Researcher: A tyrosine on a loop marks this site on the target, a nucleotidyltransferase from Actinomycetes. The binder is a nanobody, numbered sequentially.

Target: MFQELLSLELPTADFVIAGSGPMLAHGIKPEIGDLDIVARGAAWKKAISLGEPVPAPLGYVEHVLFFSGNVEVLNGWFAYSVDELIEEADVFSGLNFSPLKRVLEWKTQLARKKDRADIEAIHRYLRTRT

Starting binder: QVQLQESGGGLVQPGGSLRLSCAASGSLSDYPLAGWYRQPPGKQREWVATIMNKGLTRYADSVKGRFAISRDNAKNTVYLQMNDLKPEDTAVYYCNAATDKGQSWGQGTQVTVSS

Here is the predicted structure of the unmutated complex.
Amino acid sequence: MFQELLSLELPTADFVIAGSGPMLAHGIKPEIGDLDIVARGAAWKKAISLGEPVPAPLGYVEHVLFFSGNVEVLNGWFAYSVDELIEEADVFSGLNFSPLKRVLEWKTQLARKKDRADIEAIHRYLRTRT
Amino acid sequence: QVQLQESGGGLVQPGGSLRLSCAASGSLSDYPLAGWYRQPPGKQREWVATIMNKGLTRYADSVKGRFAISRDNAKNTVYLQMNDLKPEDTAVYYCNAATDKGQSWGQGTQVTVSS
Repeated sequence: MFQELLSLELPTADFVIAGSGPMLAHGIKPEIGDLDIVARGAAWKKAISLGEPVPAPLGYVEHVLFFSGNVEVLNGWFAYSVDELIEEADVFSGLNFSPLKRVLEWKTQLARKKDRADIEAIHRYLRTRT
Repeated sequence: QVQLQESGGGLVQPGGSLRLSCAASGSLSDYPLAGWYRQPPGKQREWVATIMNKGLTRYADSVKGRFAISRDNAKNTVYLQMNDLKPEDTAVYYCNAATDKGQSWGQGTQVTVSS
């Protein structure tokens, strides 16, 4: 997944890895189904030059799917400002990742059954780091 | 999929207020996102506001500070409070609710802002 993302050559200053990607980077999840990439400006422009933007099923945004859905690039993230997500990002290996506090927040806000285990895992991780 | 029905549209003078309601036929708490769109006369439908299941909101720049979206999952209802209305807010307003499986749309309610 990360090698596939890097192969797109998106400007790294103009995107942030959201979804469950930050949990993978912290070692909270051993694997994830896809990478969710929230892009603006030159990164979004590059993505739509490489693939076809279509409405995403959730989030009221457009997305481009790459590599059979392993990498999803979106032009927005639910009720969040893309600029704020990028500005607040943690950097791992030269890539922007949303902070765990944001991952916890949007999973709690969405209130989906599939996110309950992830919420619990983030809480456990944060408790054990003291 | 839930069925959605908007109400509360009408004629109002510039600077006035309206509150739109969107009643869902089923459990709105199963819908991570809800929102409002509008279609001005002769224009394409445009996004107005989004609310997440637990109340986090986002607004189009043209309505920020004047409109407030809310949801009451216990009543299966989404609201749009519209204040300081302007003639350019004239449109048919549509409610939307969404999951990762798709979206449900209301039939719309007319809002007309005219002196």

Modeller: That tyrosine is Y60, and the binder's framework and CDR loops gather around it. CDR2 also lies against target F78 to Y80 and Q109 to A111, while CDR3 reaches target K114. Every structure and outcome here is a computer's prediction, with no laboratory measurement behind it. Each candidate is compared with the parent, the best design so far.

Researcher: Any binding benefit from K to L at position 54, in CDR2?

Modeller: No predicted benefit or harm, so the parent stays. Leucine keeps the backbone hydrogen bond to target Q109, still rests against Q109 and A111, and adds T108. The lysine's charge seems dispensable.

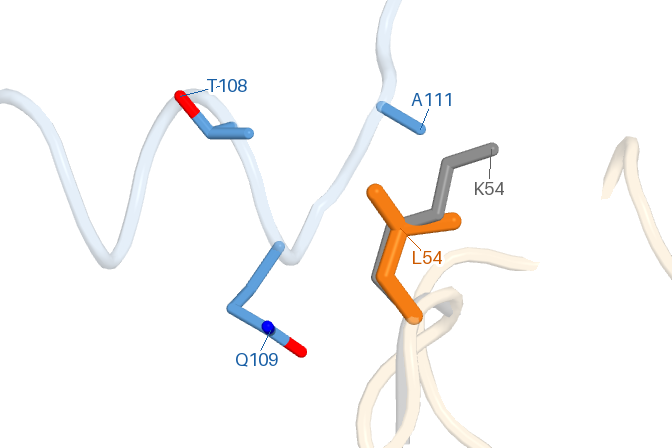
K to L at position 54 near target T108, Q109 and A111, with the old side chain gray, the new orange and the target blue. Only one of the repeated predictions is pictured each time, with dashes for its possible hydrogen bonds; the discussion ignores those that don't recur across predictions.

Researcher: Would you expect T to D at position 99, with K to Y at position 101, to loosen the hold?

Modeller: No, the modelled hold tightens, and this becomes the parent. In CDR3, position 99 only grazes target P57 and L58 either way, while Y101 brushes P57 where lysine had no lasting contact. Binder G35 gains a backbone hydrogen bond to target Y60. Neither mutation can be credited alone.

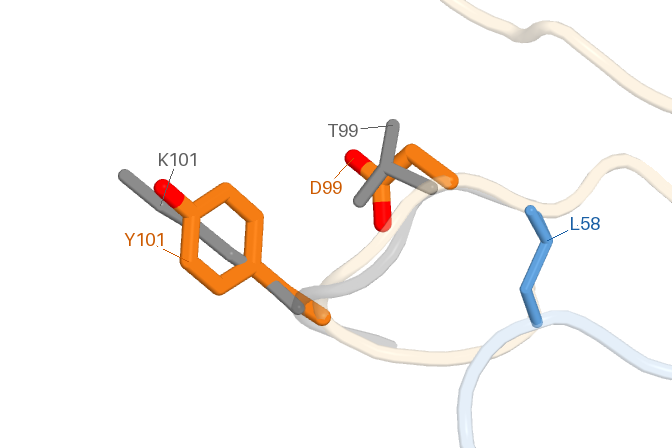
T to D at position 99 and K to Y at position 101, with target L58.

Researcher: Does the candidate with R to K at position 58, in CDR2, hold on more tightly?

Modeller: Seemingly yes, by a large predicted margin, and it is carried forward. Arginine lay against target A79 and Y80. Lysine keeps A79, leans on Y60, and hydrogen-bonds to Y60 and the Y80 backbone. Binder W47 now meets Y60 and binder Q103 bonds to the target G59 backbone, though binder L33 and G35 lose Y60, and M52 loses target W106. The charge is unchanged, so lysine's compact tip probably fits better.

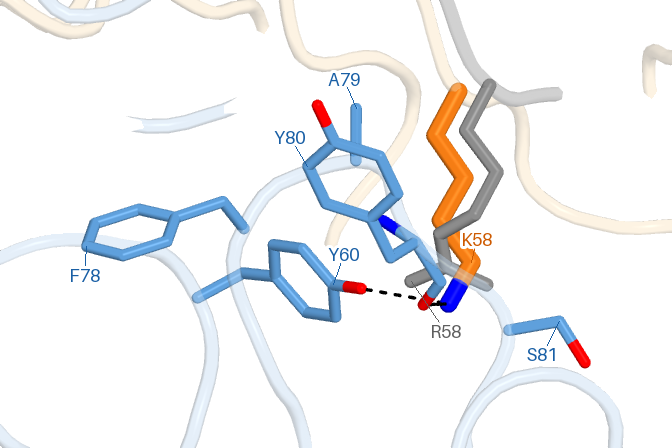
R to K at position 58, with target Y60, A79 and Y80.

Researcher: Is D to L at position 99 favourable or unfavourable for binding?

Modeller: Strongly unfavourable in the prediction, so D99 stays. Aspartate only skimmed target P57 and L58, yet with leucine the binder cannot be placed reliably. The contacts don't explain this; perhaps a larger, greasy side chain disturbs CDR3.

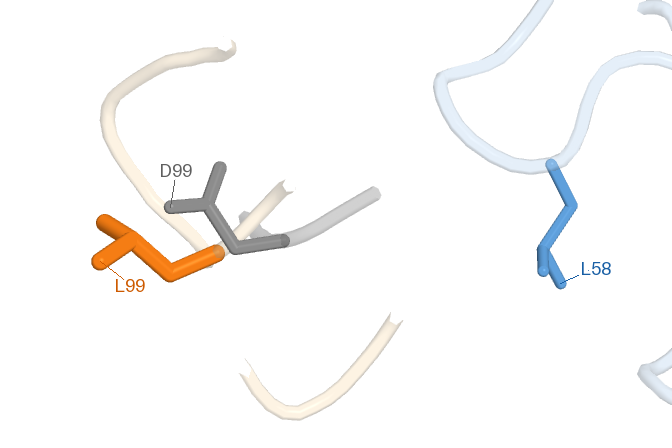
D to L at position 99, with target L58.

Researcher: How do K to Y at position 54 and K to L at position 58 together affect recognition?

Modeller: Predicted recognition suffers badly, and the pair is dropped. No dependable arrangement of the complex emerges. Leucine cannot make the side-chain hydrogen bonds that K58 offered target Y60 and Y80, but this candidate cannot separate that from the added bulk at position 54.

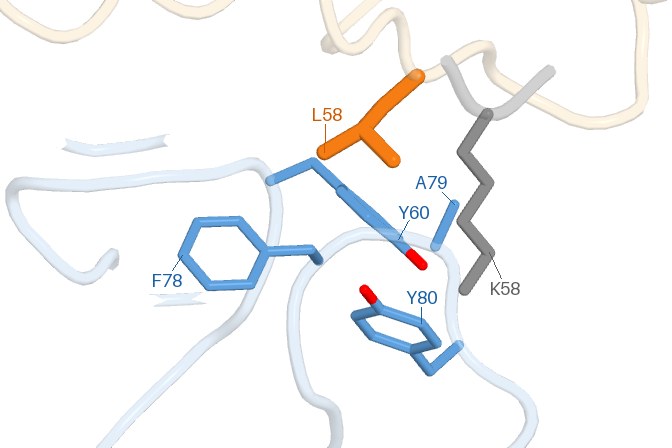
K to L at position 58, with target Y60, A79 and Y80.

Researcher: Any binding benefit from D to S at position 100, in CDR3?

Modeller: None. It's a large predicted liability, and the parent stands. D100 forms salt bridges with target R112 and K114, while the short, neutral serine finds no lasting partner. That positive patch apparently needs an opposite charge.

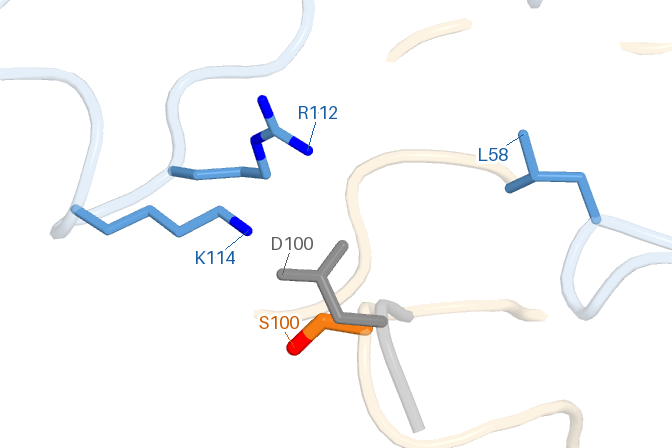
D to S at position 100, with target R112 and K114.

Researcher: Would you expect D to S at position 99 to loosen the hold?

Modeller: No, the computed hold is about the same, and D99 remains. Serine skims target P57 and L58 just as aspartate does. Given the leucine result, being small and polar seems to matter more here than being charged.

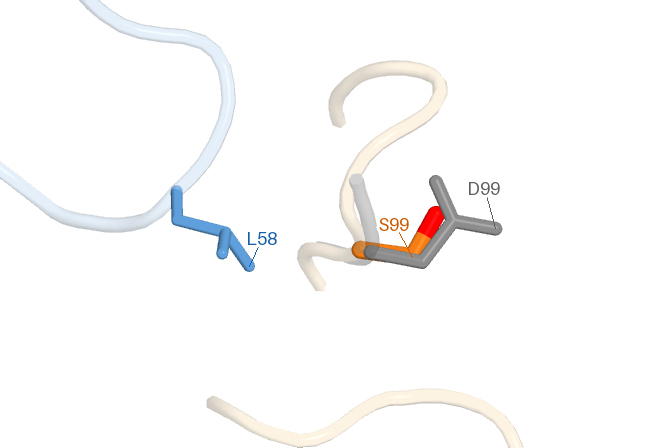
D to S at position 99, with target L58.

Researcher: Does K to N at position 58 give a tighter grip?

Modeller: Seemingly not; the predicted grip loosens greatly, so lysine stays. Asparagine touches only target A79, probably being too short to bond with Y60 and the Y80 backbone. Binder L33 and N96 engage Y60, but W47 leaves it, and Q103 loses its bond to target G59.

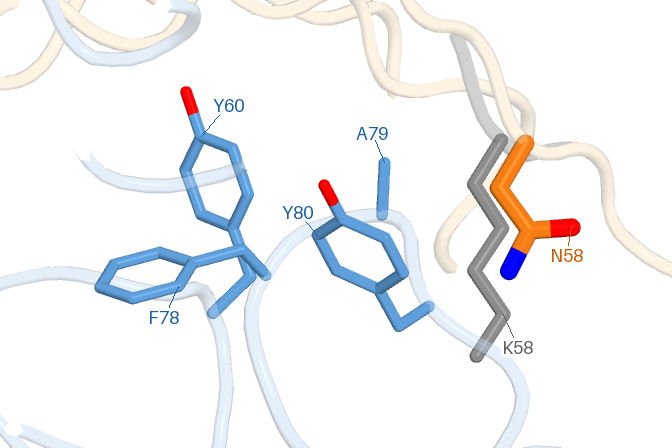
K to N at position 58, with target Y60, A79 and Y80.

Researcher: Is D to Y at position 100 favourable or unfavourable?

Modeller: Very unfavourable for predicted binding, and it is discarded. The binder no longer settles convincingly on the target. Tyrosine, like serine, lacks the charge to pair with target R112 and K114, and its ring may also crowd them.

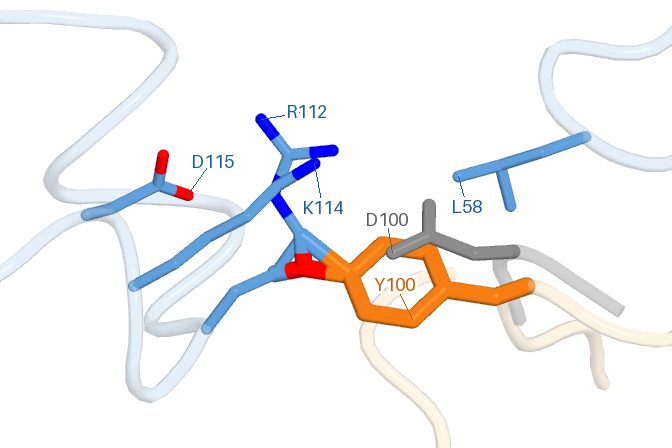
D to Y at position 100, with target R112, K114 and D115.

Researcher: Help me understand what D to E at position 100, with Q to G at position 103, does to recognition.

Modeller: Modelled recognition suffers greatly, so neither is kept. Glutamate retains the salt bridge to target K114 but misses R112. Glycine gives up Q103's hydrogen bonds to the backbone of target A56 and G59, and merely brushes P57. Either loss could be responsible.

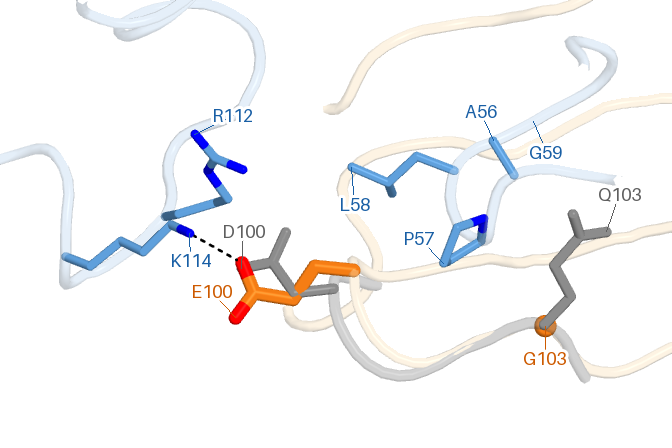
D to E at position 100 and Q to G at position 103, with target A56, G59, R112 and K114.

Researcher: Any binding benefit from L to K at position 56, in CDR2?

Modeller: Yes, a predicted benefit, making this the parent. Like leucine, lysine lies against target A79, Y80 and Q109 and keeps a backbone hydrogen bond to Q109. Its charge comes near target R102, which should repel it, so the contacts don't explain the gain. Possibly its carbon chain preserves the packing while its tip suits the solvent.

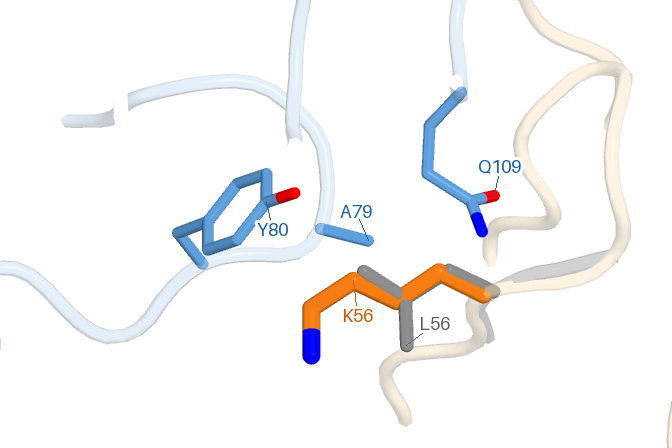
L to K at position 56, with target A79, Y80 and Q109.

Researcher: Would you expect K to D at position 58 to loosen the hold?

Modeller: Yes, it loosens in the prediction, and K58 is retained. Aspartate, like asparagine, reaches only target A79, again suggesting that length matters. Binder Q103 also loses its bonds to target A56 and G59, and binder A98 leaves target L58.

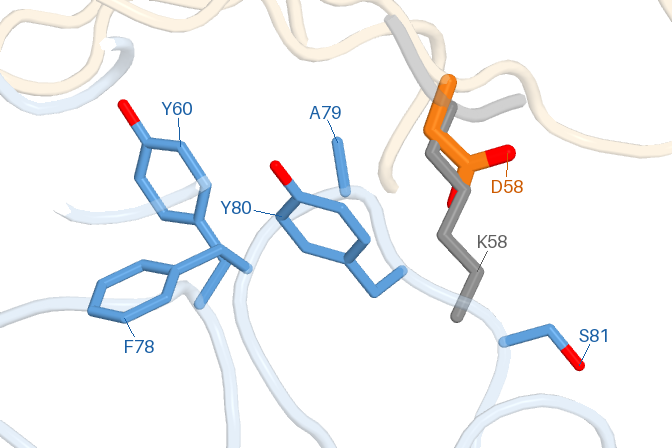
K to D at position 58, with target Y60, A79 and Y80.

Researcher: Does the candidate with P to L at position 32, in CDR1, hold on more tightly?

Modeller: Seemingly not; its computed grip loosens, so proline stays. Leucine keeps proline's contacts with target L110 and R112 and adds target L58. However, binder N53 loses its backbone bond to target Q109 and its contact with A111. The larger residue may nudge CDR2 out of place.

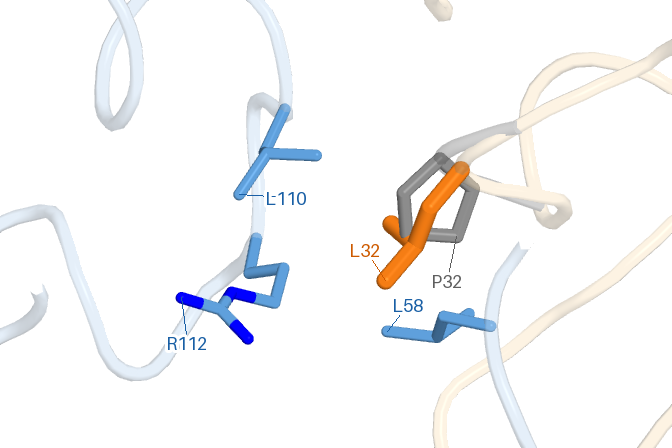
P to L at position 32, with target L58, L110 and R112.

Researcher: Is T to R at position 57, in CDR2, favourable or unfavourable?

Modeller: Neither; predicted binding looks unchanged, and the parent stands. Both residues only graze target A79, so the extra length and charge apparently find no partner.

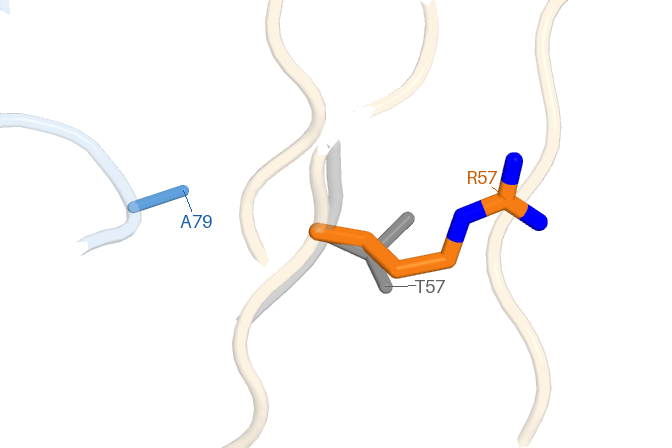
T to R at position 57, with target A79.

Researcher: What about the effect of G to S at position 102, in CDR3, on recognition?

Modeller: Modelled recognition looks essentially the same, so glycine remains. Either residue lightly touches target P57. Binder Q103 gains a hydrogen bond to the P57 backbone, without an evident payoff.

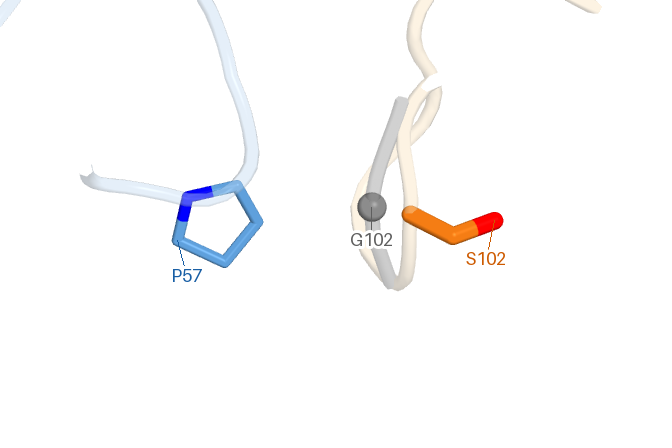
G to S at position 102, with target P57.

Researcher: Any binding benefit from P to Y at position 32?

Modeller: None. It's a predicted liability and is not kept. The ring adds target F78 to L110 and R112, but binder Y37 shifts from target Y60 to G59, A98 leaves target L58, and D100 loses its salt bridge to R112. As with leucine, extra bulk seems to displace contacts elsewhere.

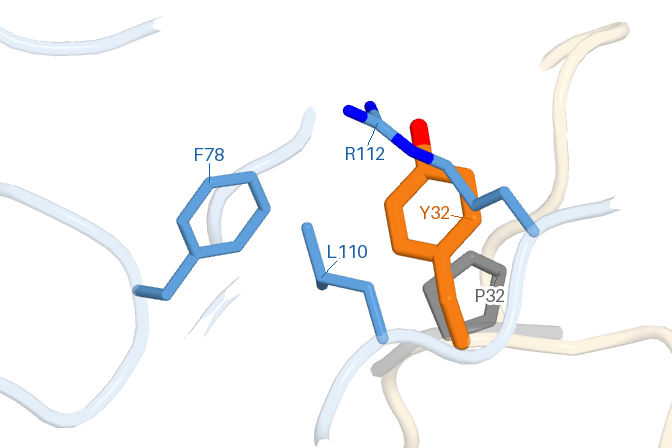
P to Y at position 32, with target F78, L110 and R112.

Researcher: On the present parent, would you expect K to L at position 54 to loosen the hold?

Modeller: No, the predicted hold is again about the same, and lysine stays. Leucine adds target T108 while preserving the A111 contact and the backbone bond to Q109, which needs no particular side chain.

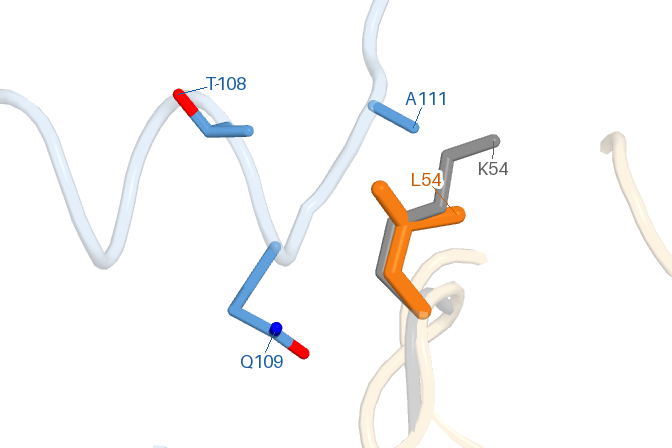
K to L at position 54, with target T108, Q109 and A111.

Researcher: Does K to Y at position 54, alone, give a tighter grip?

Modeller: Seemingly not; the predicted grip loosens greatly, so it is dropped. Tyrosine touches the same target residues as leucine, but its backbone no longer pairs with the Q109 backbone, although a bond to Q109 remains. Binder Q103 also loses target A56. The ring may distort the loop, and could alone account for the earlier result when paired with leucine at 58.

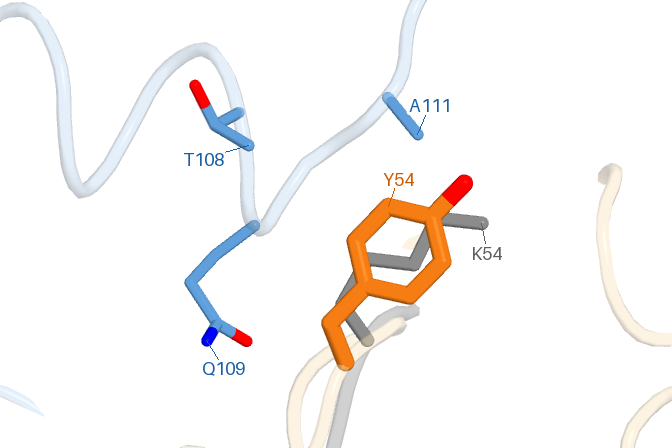
K to Y at position 54, with target T108, Q109 and A111.

Researcher: Which design comes out best?

Modeller: The one with K at 56, K at 58, D at 99 and Y at 101. It is predicted to bind far better than the start, with a confidently modelled interface.

Final binder: QVQLQESGGGLVQPGGSLRLSCAASGSLSDYPLAGWYRQPPGKQREWVATIMNKGKTKYADSVKGRFAISRDNAKNTVYLQMNDLKPEDTAVYYCNAADDYGQSWGQGTQVTVSS

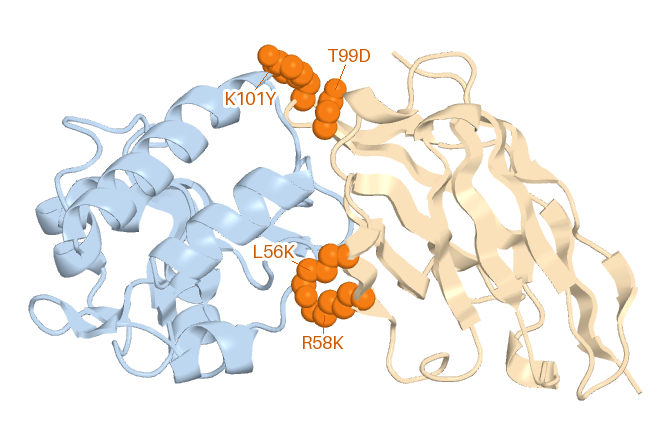
The final complex, with the target pale blue, the binder pale orange and the side chains that differ from the start as orange spheres.

Researcher: So what does this target want from a binder?

Modeller: The predictions favour lysine at binder position 58, reaching target Y60 and the Y80 backbone, and aspartate at 100, facing target R112 and K114. They also favour lysine over leucine at 56 and a compact proline at 32. Binder Y37 and W47 flank target Y60, L33 and M52 supply hydrophobic packing against target F78, the backbone from 53 to 56 bonds to target Q109, and Q103 bonds to the target loop before Y60. The importance of these supporting contacts is inferred rather than isolated.

Position 54 accepts lysine or leucine, 99 suits small polar residues, and 57 and 102 tolerate the substitutions tried. The predictions argue against shorter side chains or arginine at 58, uncharged residues at 100, bulk at 32, tyrosine at 54 and leucine at 99.